Engineer: The target is UPF0291 protein BBR47_33060, from Bacillota.

Target sequence: MVSDAEIKRINELVKKSREEGLTEEEKLEQKALRQKYIDAVKLSLRANLDSIRYVEDLEENKPKQ

Starting minibinder: SPGFEFVLMVPVWDEENDEPAMAVVVMRSDSALRSFKDAALRNGPDASDYPALRRLVERLDGVRVRRLGEDEEEIRRFLRQ

Co-folded model of the target and the binder:
């Protein structure tokens, strides 16, 4: 699970890496957070896809009253 | 038959840019939704990488995808669901 603070830190490290470069400590941090994020989104994608229903569910698709 | 659209916002990794991103998948029918779900599940973890997701969607009829920026607030909102 990735917190809001961790997501903000990932984006800060990406920007810093592009503009200045990272210290060795920051490179280790980035690698750890990157892997944590990737694992989380893989799990989230699978869960979201498994929950998709195939029911006719859009109100615009129904006959008018 | 009547038309309708489904929109799915999917947090992804973008290996080409080495960064998080948000993908927006638009599916124009129930059959497009089923095709996307089946293809994404078959491709498993690879569907969570934006370049791979884009290539997967290019082969599907009635499905489009685009990448939003790396706005962490949009990613956060999605992950809270």
């Amino acid at each position: 699970m990735v917190s809001d603070a961790e997501i903000k830190r990932i984006n800060e490290l990406v920007k810093k890496s592009r503009e200045e470069g990272l210290t060795e400590e920051e490179k280790l941090e980035q690698k750890a957070l990157r892997q944590k994020y990737i694992d989380a989104v893989k799990l989230s994608l699978r869960a979201n896809l498994d929950s998709i229903r195939y029911v006719e569910d859009l109100e615009e698709n129904k006959p008018k009253q | 038959s009547p038309g309708f659209e489904f929109v799915l916002m999917v947090p992804v990794w973008d290996e080409e840019n080495d960064e998080p991103a948000m993908a927006v998948v638009v599916m124009r029918s129930d059959s497009a939704l089923r095709s996307f779900k089946d293809a994404a599940l078959r491709n498993g973890p690879d569907a969570s990488d934006y370049p791979a997701l884009r290539r997967l969607v290019e082969r599907l009829d009635g499905v489009r995808v685009r990448r939003l920026g790396e706005d962490e607030e949009e990613i956060r909102r999605f992950l809270r669901q």

Analyst: Every structure and every change in binding here is computed, not measured.

Engineer: Where does Glu70Asp stand relative to the starting binder?

Analyst: Level with it in predicted binding. Glu70, in a binder loop, only grazes target Asn11 and Arg18. The shorter aspartate holds no steady contact, and the pose shifts. There was probably little to lose, and Glu70 stays.

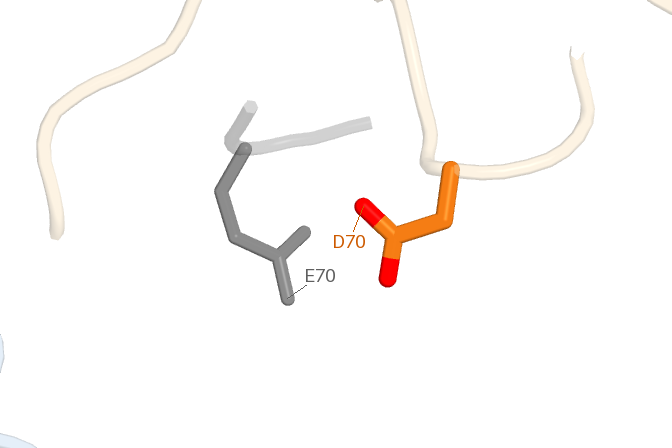
Glu70Asp, with the old side chain gray and the new one orange; target residues, blue in close-ups, are too distant to appear here. The close-ups each come from a single predicted structure, whose polar contacts are dashed; the discussion ignores those that don't recur across predictions.

Engineer: Quick check on Phe78Leu: gain, loss, or wash?

Analyst: A predicted wash, so it is not kept. Phe78, in binder helix 4, brushes target Ser44 and Asn48. The leucine variant cannot be placed reliably, but the tie suggests the ring adds little.

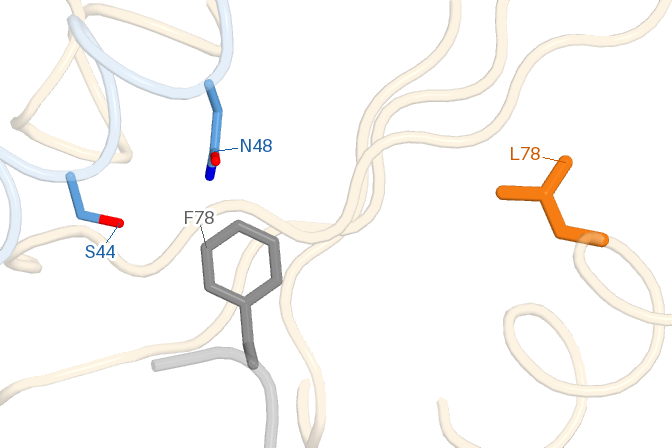
Phe78Leu laid onto the earlier pose, with target Ser44 and Asn48.

Engineer: Does binding survive Ala21Phe intact?

Analyst: No, it is predicted to weaken, so Ala21 stays. It sits in binder strand 2, just reaching target Tyr37. The variant's pose is uncertain, though a bulky ring may simply lack room there.

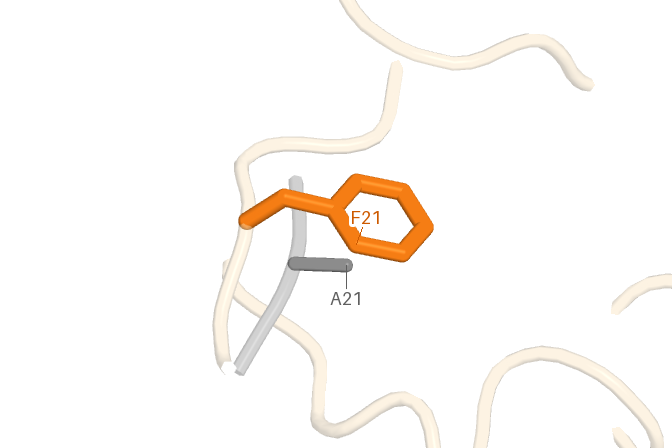
Ala21Phe, with no target residue near enough to draw.

Engineer: How does Ala47Leu compare with the best design so far?

Analyst: Level, by prediction, and not kept. In binder helix 2, leucine rests against target Leu45, which alanine hardly reaches. Meanwhile binder Lys37 loses its packing against target Leu49, so the effects may cancel.

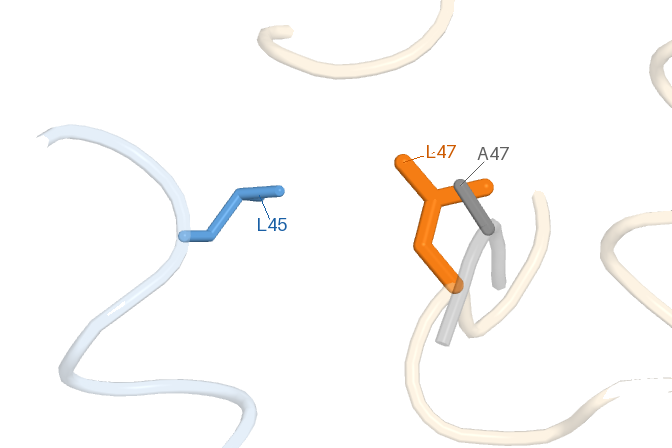
Ala47Leu with target Leu45.

Engineer: Is Asp38Val a gain, a loss, or a wash?

Analyst: A predicted loss, so Asp38 stays. This residue in binder helix 1 only skims target Tyr54, and the variant has no dependable pose. The contacts do not explain the drop.

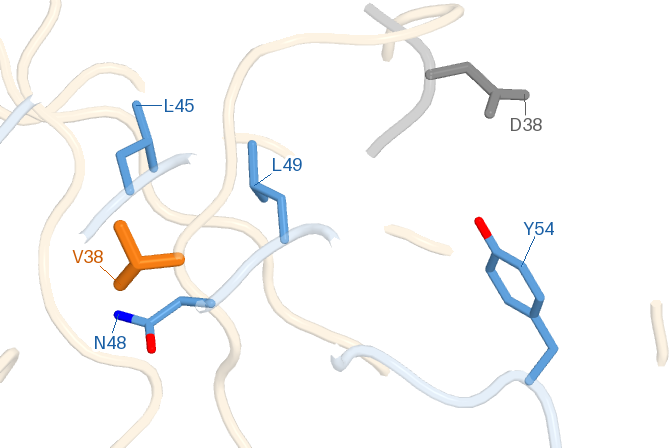
Asp38Val laid onto the earlier pose, with target Leu45, Asn48, Leu49 and Tyr54.

Engineer: Does binding hold up under Trp13Tyr?

Analyst: Yes, it is predicted intact, though no better, so Trp13 stays. From binder strand 1, tryptophan lies against target Arg34, Tyr37 and Ile38. Another aromatic ring could plausibly cover that patch, but tyrosine's placement is uncertain.

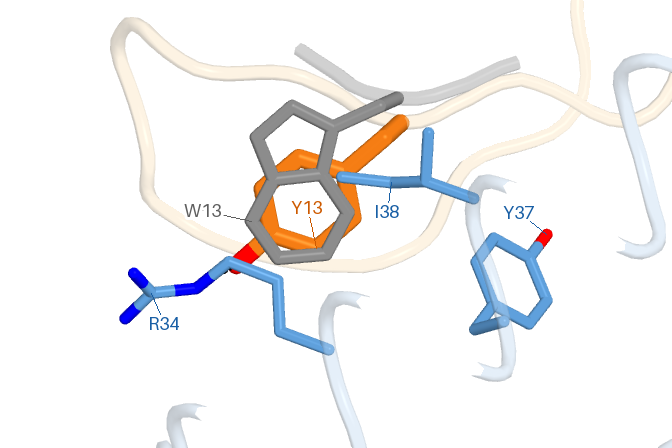
Trp13Tyr with target Arg34, Tyr37 and Ile38.

Engineer: Where does Pro2Thr land?

Analyst: Level in the predictions, and set aside. Neither residue in this binder loop engages the target steadily. Binder Phe36 loses its packing against target Leu49, at no evident cost.

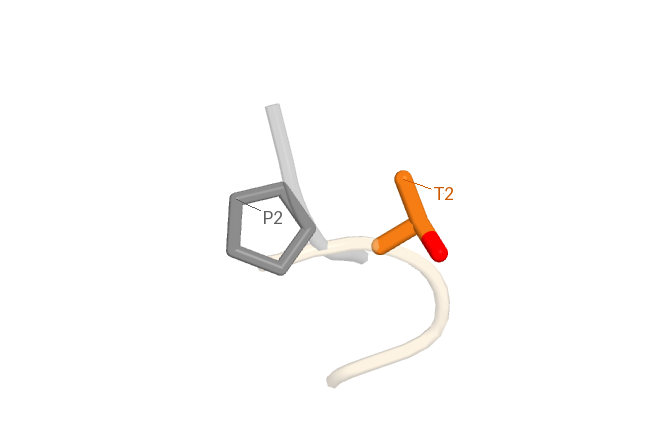
Pro2Thr, with no target residue within drawing range.

Engineer: And Glu72Leu: gain, loss, or wash?

Analyst: A computed wash, so the start remains the best design so far. Glu72, in binder helix 4, leans on target Lys8, whereas leucine finds no lasting partner. Binder Lys37 also stops packing against target Ile52. Neither contact seems decisive.

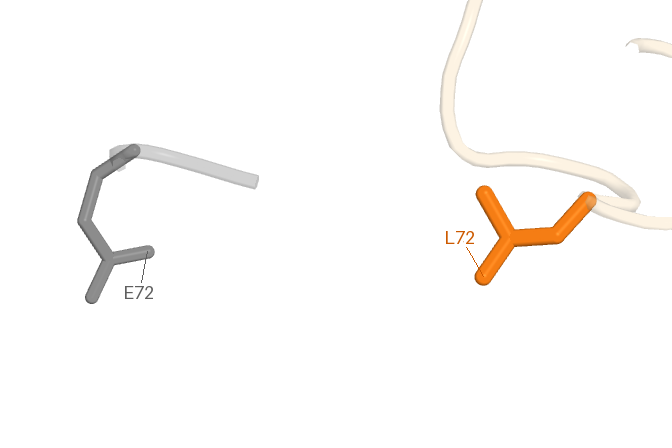
Glu72Leu, with no target residue close enough to show.

Engineer: Does binding come through Pro45Asp intact?

Analyst: Yes, and it is predicted to improve, so this swap is carried forward. Proline in binder helix 2 rests against target Lys42, while aspartate forms a salt bridge with it. Answering that positive charge is the likely benefit. Binder Leu41 also gains packing and a backbone hydrogen bond with target Arg46, although binder Lys37 gives up its packing against target Ile52.

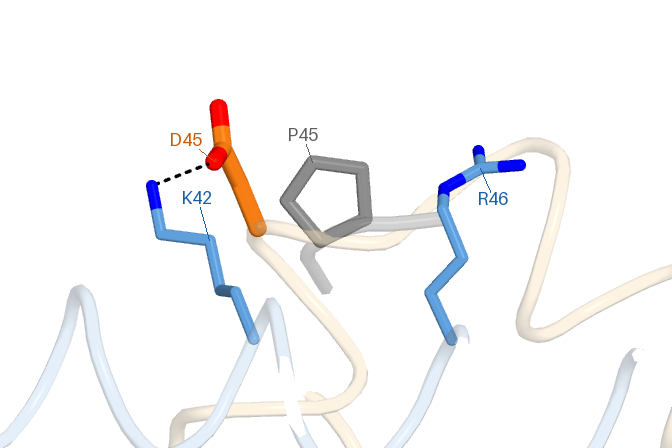
Pro45Asp with target Lys42 and Arg46.

Engineer: Where does Lys37Tyr stand against the design carrying Asp45?

Analyst: Far behind in predicted binding, so Lys37 stays. From binder helix 1, it hydrogen-bonds to the backbone of target Leu49 and Ile52 and lies along Leu49 and Tyr54, despite the like charge of target Arg53 nearby. The variant has no reliable pose. A rigid ring probably cannot match lysine's flexible, greasy stem and hydrogen-bonding tip.

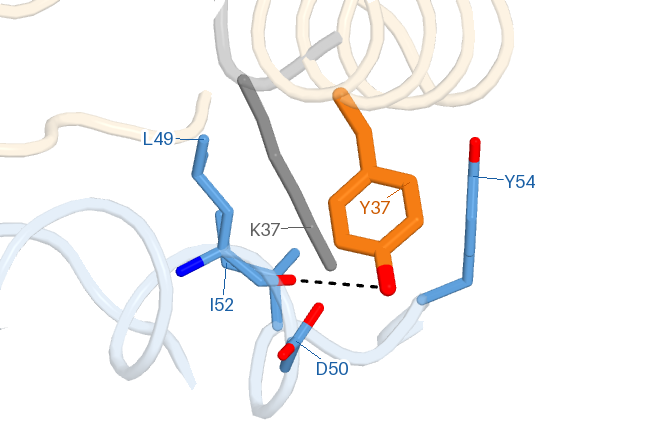
Lys37Tyr with target Leu49, Asp50, Ile52 and Tyr54.

Engineer: Gain, loss, or wash for Ala21Val?

Analyst: A large predicted loss, and it is dropped. Alanine only grazes target Tyr37, and the valine variant cannot be placed with confidence. Since phenylalanine also falls behind, this binder strand position seems to need a small side chain.

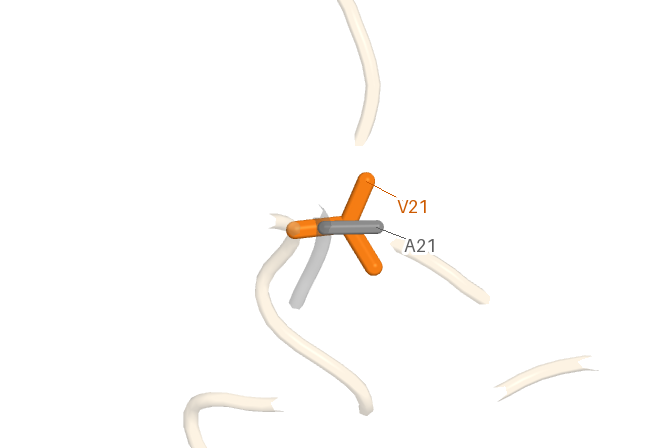
Ala21Val, with no target residue near enough to appear.

Engineer: Does binding survive Phe36Val?

Analyst: No, it is predicted to weaken sharply, so Phe36 stays. In the best design so far, this ring in binder helix 1 makes only light contact with target Leu49, and the variant's pose is unresolved. So slight a contact hardly explains the loss; the ring may support the binder's own fold.

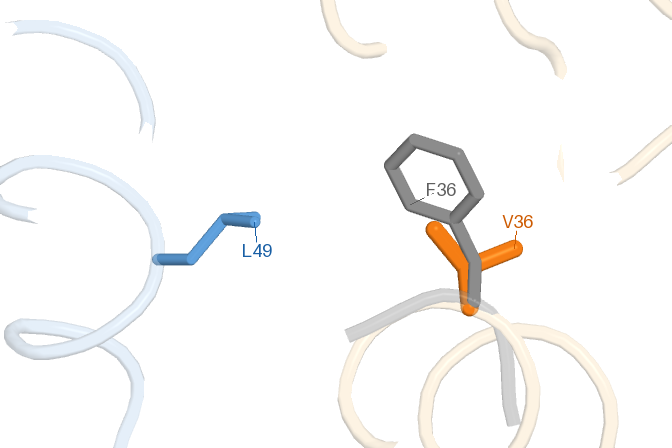
Phe36Val laid onto the earlier pose, with target Leu49.

Engineer: Where does the next step, Gly44Leu, put the binder?

Analyst: Ahead in predicted binding, so Leu44 joins Asp45. Glycine in binder helix 2 scarcely reaches target Lys42, while leucine settles against target Leu45 and Arg46. Covering that leucine and the arginine's nonpolar stem probably outweighs losing the backbone hydrogen bond between binder Leu41 and target Arg46. Leucine also generally suits a helix better than glycine.

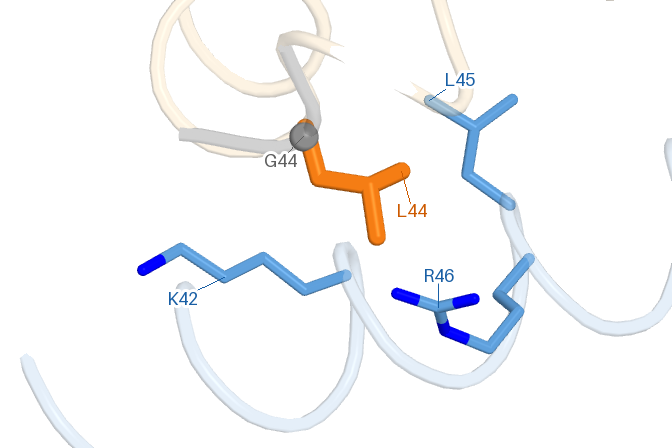
Gly44Leu with target Lys42, Leu45 and Arg46.

Engineer: Quick check on Ser48Ala: gain, loss, or wash?

Analyst: A predicted wash, so Ser48 stays. Serine in binder helix 2 brushes target Ile38, Val41 and Lys42, while alanine sits against Lys42. The hydroxyl appears to matter little.

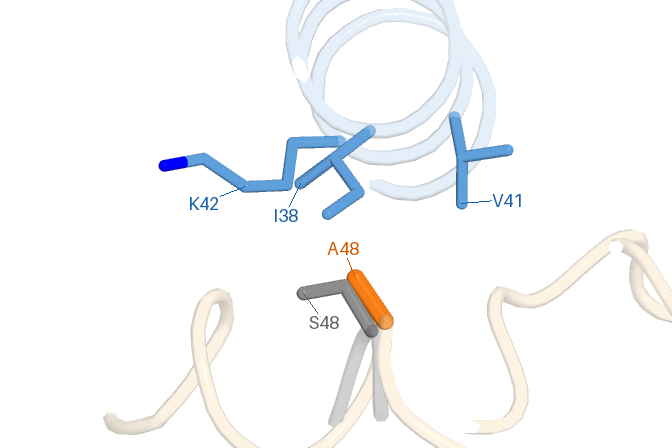
Ser48Ala with target Ile38, Val41 and Lys42.

Engineer: Is binding intact after Leu8Pro?

Analyst: No, the prediction is far weaker, so Leu8 stays. It sits in binder strand 1, just touching target Leu49, and the variant has no trustworthy pose. Proline restricts the backbone and lacks an amide hydrogen, so it probably disrupts the strand.

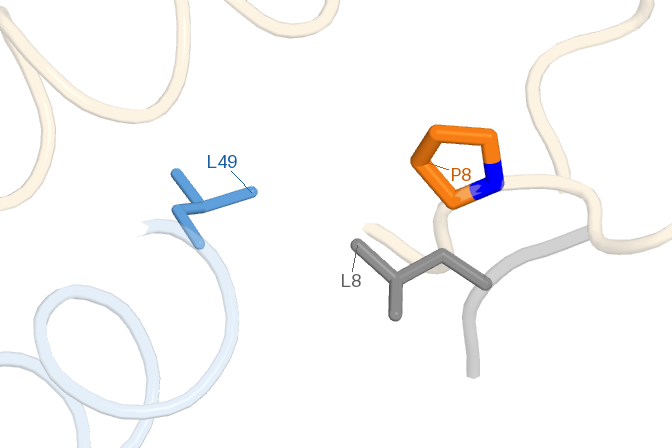
Leu8Pro laid onto the earlier pose, with target Leu49.

Engineer: How does Glu19Asp rank against the best design so far?

Analyst: Level, as computed, and not kept. Glu19, in binder strand 2, contacts target Val14 and forms a salt bridge with target Arg18. The shorter aspartate merely skims target Asn11 and Val14, which suggests that bridge is dispensable.

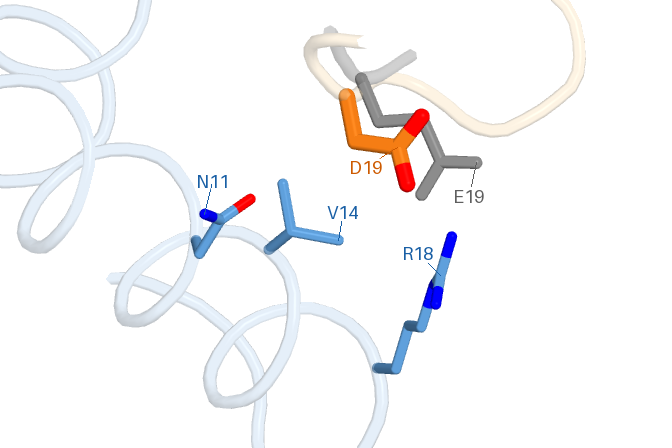
Glu19Asp with target Asn11, Val14 and Arg18.

Engineer: Is Leu41Lys a gain, a loss, or a wash?

Analyst: A wash in the predictions, so Leu41 stays. In binder helix 1, leucine lies against target Arg46 and Leu49. Lysine keeps the Leu49 contact and trades the other for a salt bridge with target Asp50, apparently an even exchange.

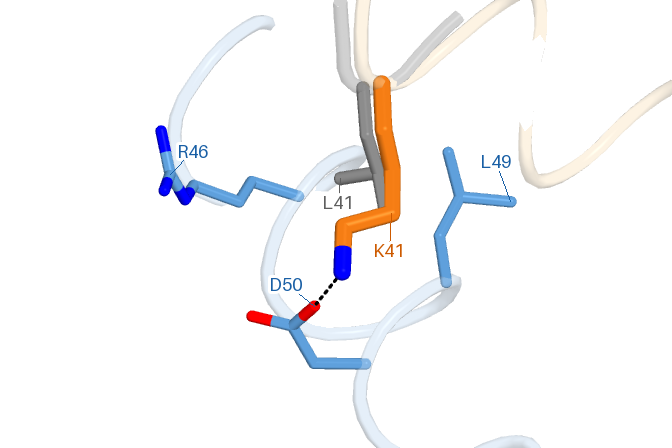
Leu41Lys with target Arg46, Leu49 and Asp50.

Engineer: Does binding withstand Val12Asn?

Analyst: No, it is predicted to fall steeply, so Val12 stays. In binder strand 1, it makes a backbone hydrogen bond to target Tyr37. The variant's placement is uncertain. Asparagine is polar and favors strands less than valine, so it may unsettle the backbone that makes this bond.

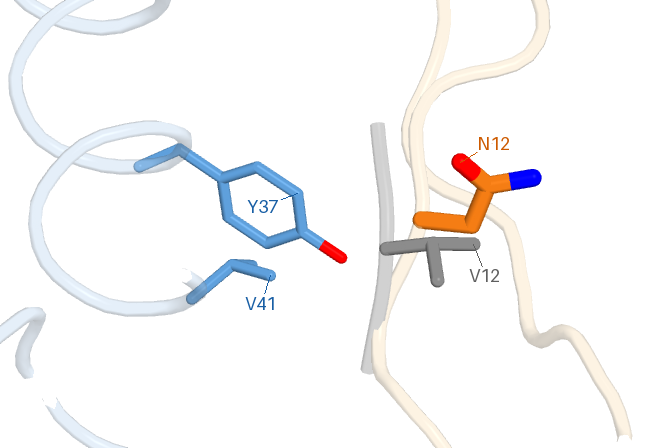
Val12Asn with target Tyr37 and Val41.

Engineer: Where does Glu70Asn stand relative to the best design so far?

Analyst: Far ahead in predicted binding, and it is kept. Glutamate in this binder loop now has no steady partner, whereas asparagine hydrogen-bonds to target Asn11. In binder helix 4, Glu72 gains a hydrogen bond to target Asn11, Ile75 meets target Tyr37, and Arg76 meets target Ile7. Binder Val10 loses its packing against target Leu45.

The neutral amide, which both donates and accepts hydrogen bonds, may help seat that helix. The similarly sized aspartate only ties, so shortening alone seems insufficient, though that step starts from an earlier design.

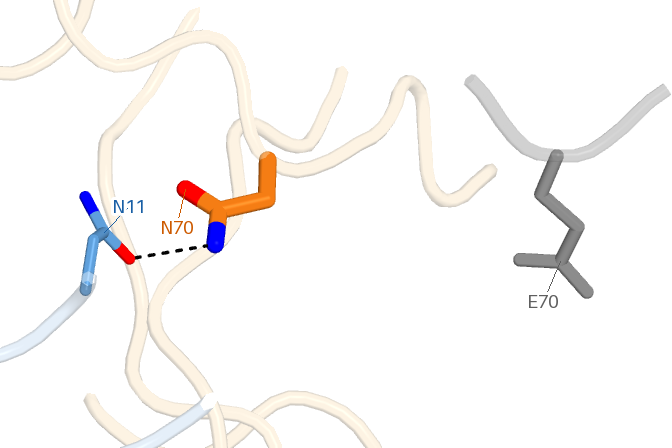
Glu70Asn with target Asn11, the old binder laid onto the new pose.

Engineer: Which design is best overall?

Analyst: Gly44Leu/Pro45Asp/Glu70Asn. It is predicted to bind far better than the start, and its interface is modelled with confidence.

Its sequence: SPGFEFVLMVPVWDEENDEPAMAVVVMRSDSALRSFKDAALRNLDDASDYPALRRLVERLDGVRVRRLGNDEEEIRRFLRQ

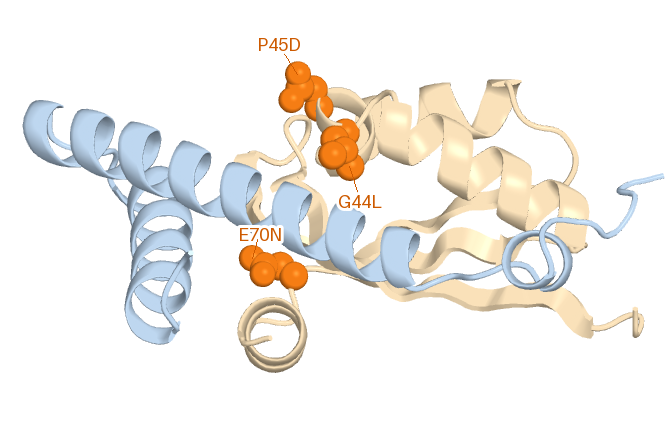
The whole final complex, with the target pale blue, the binder pale orange and the Gly44Leu/Pro45Asp/Glu70Asn side chains as orange spheres.

Engineer: What does this target want from a binder?

Analyst: The predictions favor nonpolar cover along its helices, with well-placed polar partners. That means leucine at binder position 44 against target Leu45 and Arg46, an acid at binder position 45 facing target Lys42, and a short amide at binder position 70 for target Asn11.

They also favor surrounding target Tyr37 with binder Val12, Pro20, Ile75, Leu79 and an aromatic ring at position 13. Around target Leu49, they favor binder Lys37 for its hydrogen bonds to the target backbone, alongside binder Phe36 and either leucine or lysine at position 41.

On the binder, they argue against bulk at 21, proline at 8, asparagine at 12, valine at 36 or 38, and tyrosine at 37. Several of those positions scarcely meet the target, so a light contact does not make a residue safe to swap.